The target is a bacterial virulence factor domain-containing protein, possibly a single domain of it.

Target sequence: MATYQILYWGHLPMRVRATDINGQKYAELSPRFMEAMNRASKLHGMDGTVMFRWGPPQEREGTAEEVLAQVIKELDEKFPDEIPLTPPEE

Starting minibinder: SSELAKELLKIHRNPKYKTDDEKVAAVRKFVRKHGLSAKELRRVANEAFRRAGHYASLVNSSENAVEEPGEEDGDKAIDDVLEILRVMFKSARQ

Predicted complex (target, then binder):
């Protein structure tokens, strides 16, 4: 059993951390997510409209390593290969 | 406060730190040296990256509900900000 959280910039996942009885571990999303953040921030020139936030803690069976791998895969599969520069308006 | 942002920006730009882990460790030292809360670190970091031309905001006031001093909340809250800074350091190199 591990507890995990996703670090977001707006709707974009940037990092995942998971904690189990043996400690806490981190994993990064594919580079395309950070590249999308960089493009979006330059395009908008925004001074605080899109922010970093840690999502709510969630629990999942598995070690921290196993949960990180599962969550990274799931997040990677949820997003297209080319990530939109702006979040959906809806 | 603007002097703190300049000092943090020097850590970001210092070529002696070869990895983001080294930069994050240096920022943790900076936090301890100045006795910064997580709220103060967020404000200082936001100003530092704004001065550097990075406009992604570190401020998230709705997520700062547990920012008043509690020693356990303080340490965890600092760690939360340091991981944001890790992303920002990597982002600034792209």

All structures and binding effects here are computed predictions, not experimental measurements.

## Candidate 1

Problem: The template, meaning the best binder so far, is the starting design. Its loop residue Ala56 touches target Trp9, and Ile84 in its fourth helix rests on target Leu7 and Phe52. What do A56V and I84H do?

Solution: The candidate comes out far behind in the prediction, with no reliable docking. Histidine may be too polar for that hydrophobic patch, but the mutations' effects cannot be separated.

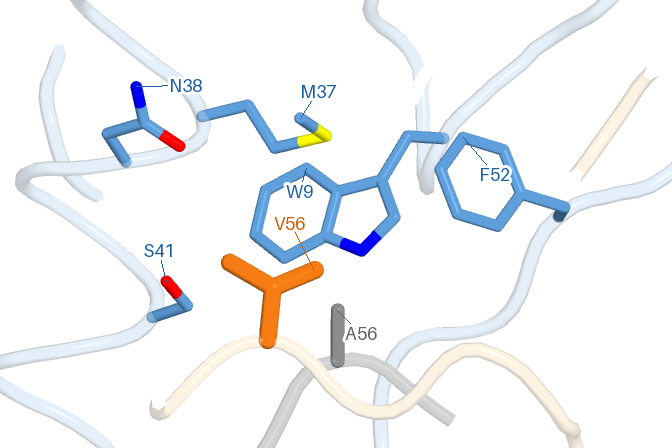
A56V near target Trp9 and Phe52, with the old side chain gray, the new one orange and target residues blue. Dashes in these pictures mark polar contacts in a single prediction; only those that persist from model to model count as bonds in the text.

## Candidate 2

Problem: Binder Glu83 forms a salt bridge with target Arg15 and lies against Tyr26 and Trp54. The binder's terminal Gln94 touches target Met34. How do E83F and Q94E fare?

Solution: The modelled interface deteriorates sharply, leaving the binder's placement uncertain. Phenylalanine cannot form the salt bridge, though either mutation could be responsible.

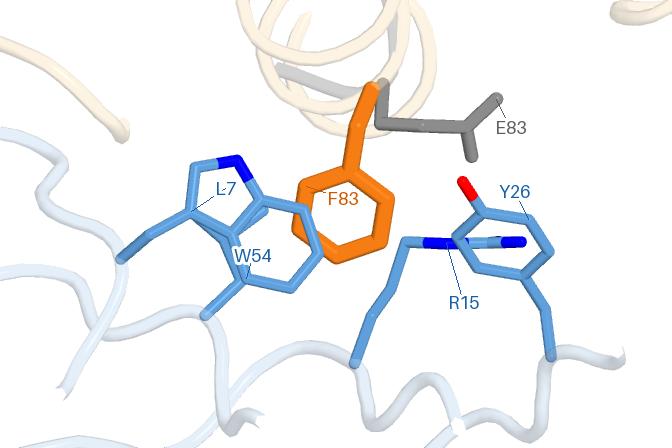
E83F laid onto the template's pose, near target Arg15, Tyr26 and Trp54.

## Candidate 3

Problem: What if E83F is paired with Q94R, again replacing the binder's contacts with target Arg15, Tyr26, Trp54 and Met34?

Solution: This pair is also predicted to bind far worse, without a dependable pose. Suspicion falls on the shared E83F, although it is never tested alone.

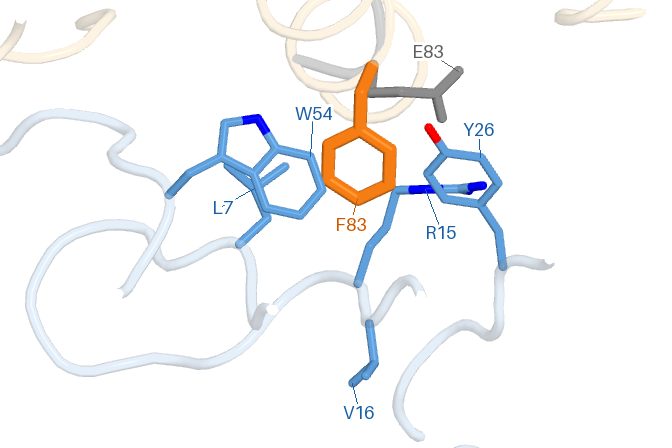
E83F laid onto the template's pose, beside target Leu7, Arg15, Tyr26 and Trp54.

## Candidate 4

Problem: Binder Val87, in the fourth helix, nestles against target strand residues Met14, Arg15 and Phe52. What follows from V87L?

Solution: Predicted affinity decreases greatly. Leucine keeps those neighbors and reaches target Leu7, but binder Glu83 loses its packing on target Trp54. The site probably fits valine closely, so a longer side chain disturbs the helix's seating.

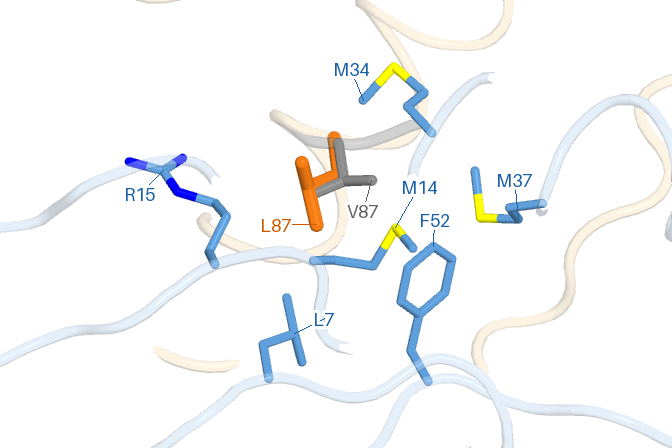
V87L among target Leu7, Met14, Arg15 and Phe52.

## Candidate 5

Problem: Binder Asp80 pairs with target Arg17, and both touches Trp54 and shares a backbone hydrogen bond with it. What is the effect of D80L?

Solution: The mutation is computed to be strongly unfavorable, and no convincing complex emerges. Leucine offers the arginine no opposite charge, which likely removes an anchor for the helix.

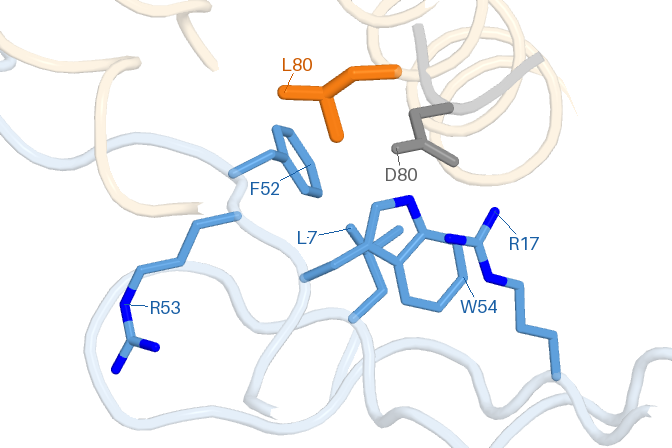
D80L near target Arg17 and Trp54.

## Candidate 6

Problem: Binder Gln94 leans on target Met34. How does Q94R do alone?

Solution: It comes out behind in the prediction. Arginine gives up that contact and sits near target Lys42, where like charges probably repel. The loss is smaller than in candidate 3, suggesting that E83F adds harm there.

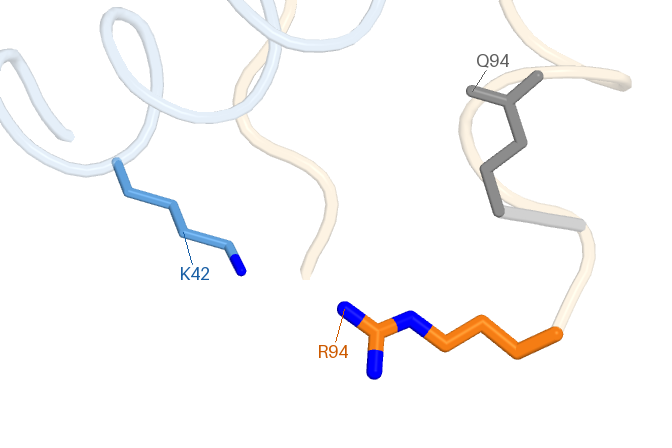
Q94R near target Lys42, with the old binder laid onto the new pose.

## Candidate 7

Problem: V87A shortens the binder side chain that meets target Met14, Arg15 and Phe52. What happens?

Solution: Predicted affinity falls steeply, and the docking becomes unreliable. Alanine presumably leaves a cavity. Together with V87L, this points to a narrow size preference.

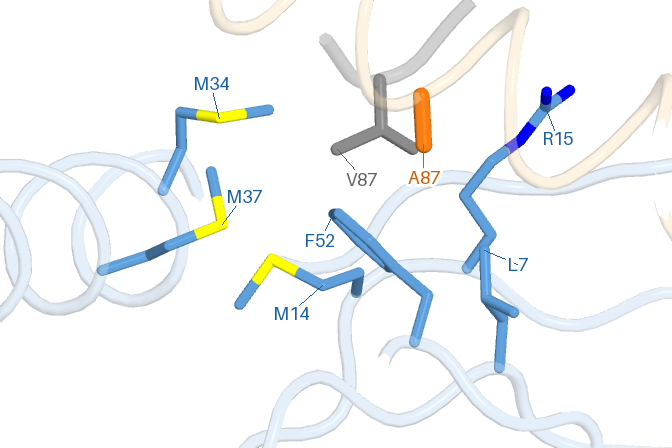
V87A facing target Met14, Arg15 and Phe52.

## Candidate 8

Problem: Binder Arg86 lies near the like-charged target Arg15, while binder Lys90 bridges to target Glu28 and touches Met34. How do R86N and K90Y compare with the template?

Solution: The candidate is predicted to bind much worse and has no trustworthy placement. Losing the Glu28 salt bridge may matter, but neither mutation is isolated.

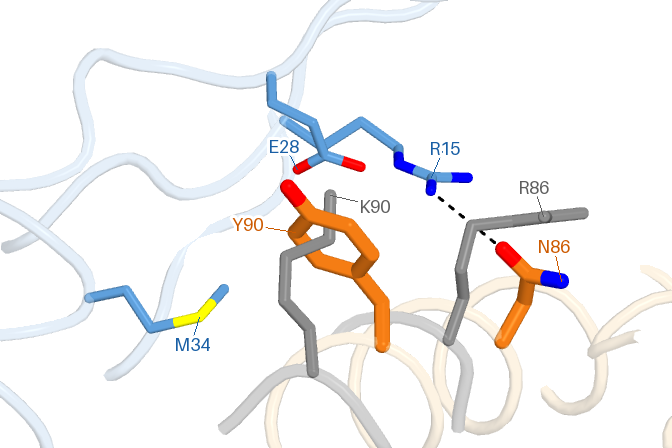
R86N and K90Y near target Arg15, Glu28 and Met34.

## Candidate 9

Problem: Binder Ile84 contacts target Leu7 and Phe52, and binder Val87 contacts target Met14, Arg15 and Phe52. What do I84F and V87M bring?

Solution: The modelled interface deteriorates severely, with no well-defined pose. Both replacements are hydrophobic but larger, so crowding at either site is plausible.

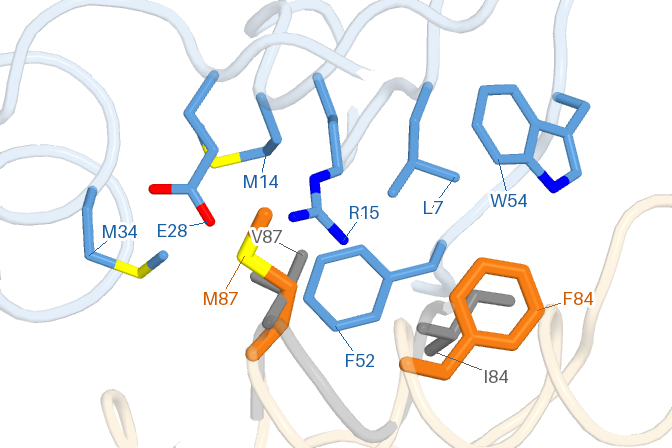
I84F and V87M near target Leu7, Met14, Arg15 and Phe52.

## Candidate 10

Problem: Ala56 in the binder's loop touches only target Trp9. What does A56L change?

Solution: Predicted affinity increases, and this candidate becomes the template. Leucine keeps Trp9 and reaches target Met37, Ser41 and Phe52, while binder Asn60 loses touch with target Met51. The longer side chain likely fills a largely hydrophobic pocket between the target's strands and helix.

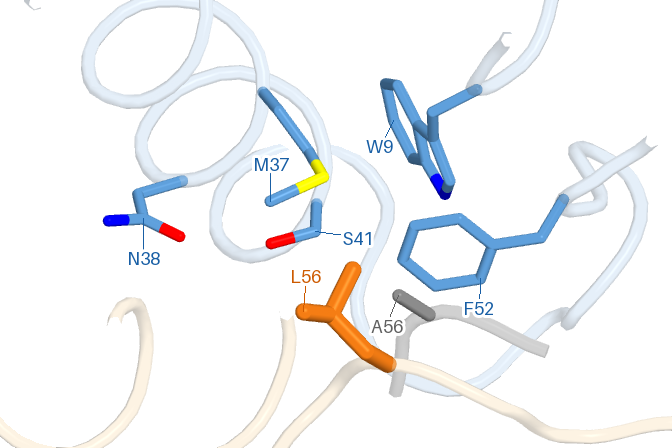
A56L among target Trp9, Met37, Ser41 and Phe52.

## Candidate 11

Problem: Binder Arg86 sits close to target Arg15, positive beside positive. How does R86I fare?

Solution: It is computed to be highly unfavorable. Isoleucine rests against Arg15, and binder Glu83 gains a salt bridge with target Arg17. These contacts do not explain the loss, so an apparent repulsion is not always worth removing.

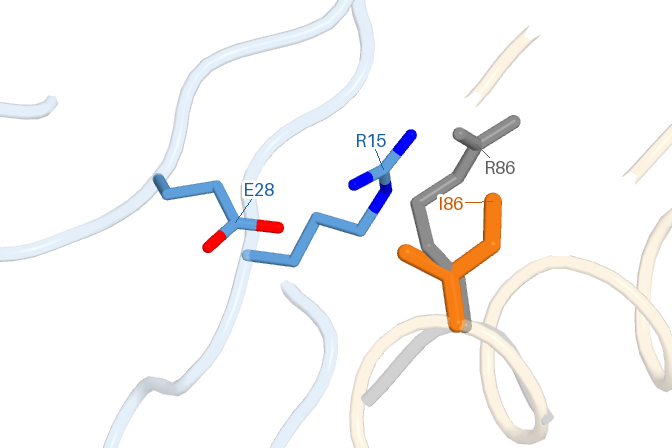
R86I near target Arg15 and Glu28.

## Candidate 12

Problem: Binder loop residue Leu58 only grazes target Met51. What comes of L58Y?

Solution: The candidate is predicted to bind worse. Tyrosine merely brushes target Phe52, and binder Tyr55 loses contact with target Lys42. The ring may shift the loop without gaining useful packing.

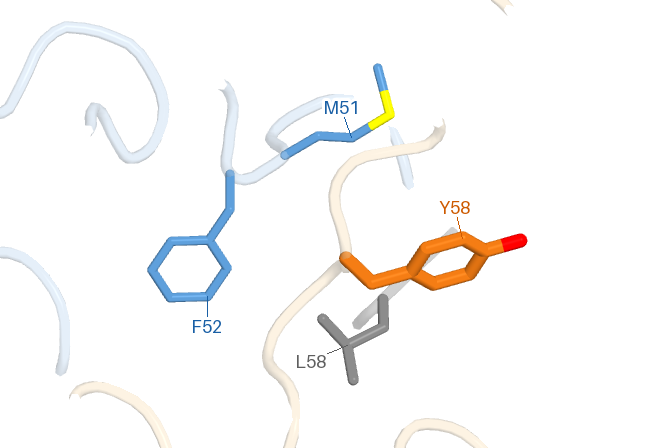
L58Y near target Met51 and Phe52.

## Candidate 13

Problem: Binder Asp80 engages target Arg17 and Trp54, and binder Ser91 hydrogen-bonds to Asn38 on the target's helix. What results from D80N with S91T?

Solution: Predicted affinity decreases markedly. Asparagine keeps the Trp54 contacts but offers Arg17 only a hydrogen bond. Threonine touches target Met34, Met37 and Asn38 without serine's hydrogen bond. Elsewhere, binder Val87 gains target Met37, binder Gln94 loses target Met34, and binder Lys76 no longer lies near target Arg17. The lost salt bridge or the lost hydrogen bond could be responsible.

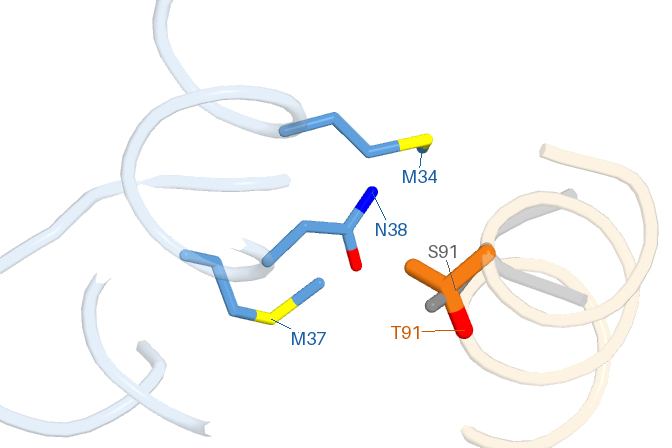
S91T beside target Met34, Met37 and Asn38.

## Candidate 14

Problem: Binder Leu56 contacts target Trp9, Met37, Ser41 and Phe52, while binder Asp80 holds target Arg17 and Trp54. What do L56S and D80F do?

Solution: The pair comes out far behind in the prediction, its docking unresolved. Serine probably underfills the pocket and phenylalanine lacks aspartate's charge, but their shares of the loss are unknown.

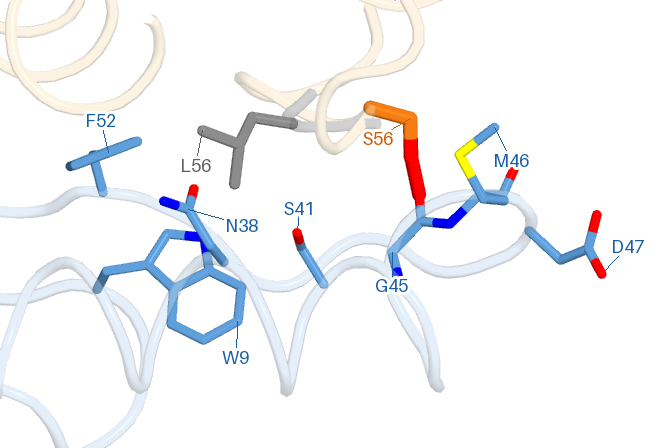
L56S near target Trp9, Ser41 and Phe52.

## Candidate 15

Problem: In the binder's loop, His54 makes no lasting target contact, and Tyr55 now lies across target Ser41, Lys42, Gly45 and Met46. How do H54S and Y55P fare?

Solution: The modelled interface improves, and both mutations join A56L in the template. Ser54 still makes no consistent contact, and Pro55 touches only target Ser41, so contacts do not explain the gain. Proline might stiffen the loop beside Leu56, but neither mutation can be credited alone.

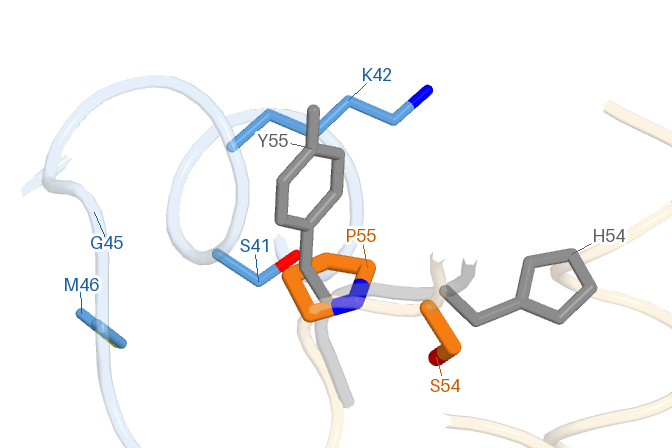
H54S and Y55P, with target Ser41, Lys42, Gly45 and Met46.

## Candidate 16

Problem: Binder Ser91 hydrogen-bonds to target Asn38. What is the effect of S91Y?

Solution: The mutation is computed to be unfavorable. Tyrosine lies against target Met34, Met37 and Asn38 and hydrogen-bonds to Asn38 and Ser41. The richer contacts do not account for the decline, though the ring's bulk may strain the fit.

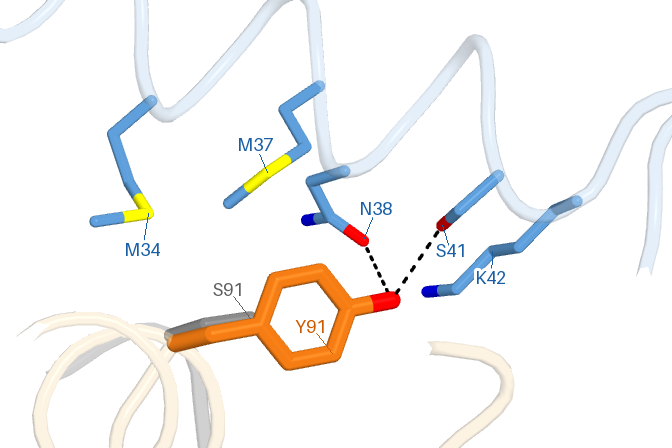
S91Y near target Met34, Met37, Asn38 and Ser41.

## Candidate 17

Problem: What if S91L replaces that same binder serine, the hydrogen-bond partner of target Asn38?

Solution: The candidate is predicted to bind far worse. Leucine touches target Met34 and Asn38 without a hydrogen bond, and binder Gln94 loses Met34. Tyrosine retains a bond to Asn38 and costs less, which suggests that both this bond and small size matter.

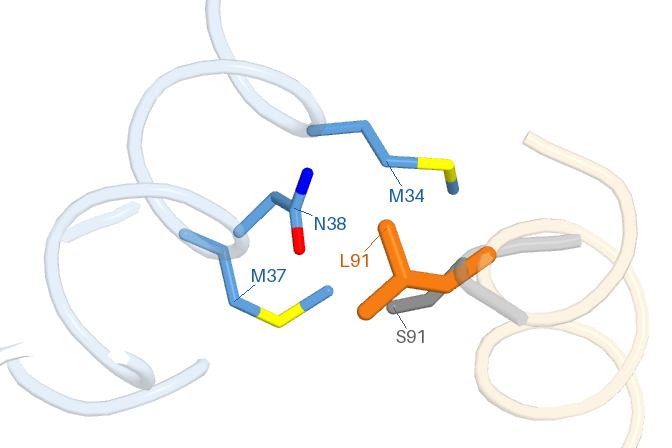
S91L near target Met34, Met37 and Asn38.

## What the predictions favor

The best design is candidate 15, carrying H54S, Y55P and A56L. Its interface is confidently modelled, and it is predicted to bind far better than the start.

Final sequence: SSELAKELLKIHRNPKYKTDDEKVAAVRKFVRKHGLSAKELRRVANEAFRRAGSPLSLVNSSENAVEEPGEEDGDKAIDDVLEILRVMFKSARQ

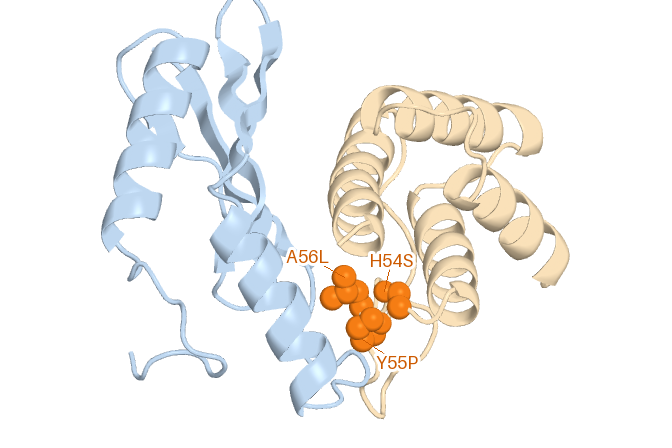
The final complex, with the target pale blue, the binder pale orange and side chains that differ from the start as orange spheres.

The predictions favor a binder helix that lays closely fitted hydrophobic side chains on the target's strands: Ile84 against Leu7 and Phe52, Val87 against Met14, Arg15 and Phe52, and Met88, which is never varied, against Phe52. Around these they favor complementary charges, with binder Asp80 facing target Arg17, Glu83 facing Arg15 and Lys90 facing Glu28. The evidence is most direct for Val87 and Asp80, which are mutated alone.

In the binder's loop, they favor leucine at 56 to fill the pocket of target Trp9, Met37 and Phe52, preceded by Ser54 and Pro55 as a pair. Binder position 91 appears to need a small hydrogen-bonding partner for target Asn38.

They argue against resizing binder Val87, removing the salt bridges, swapping Arg86 for isoleucine, adding bulk at 58 or 91, and placing a positive charge at 94 near target Lys42. Extra contacts alone do not ensure higher predicted affinity.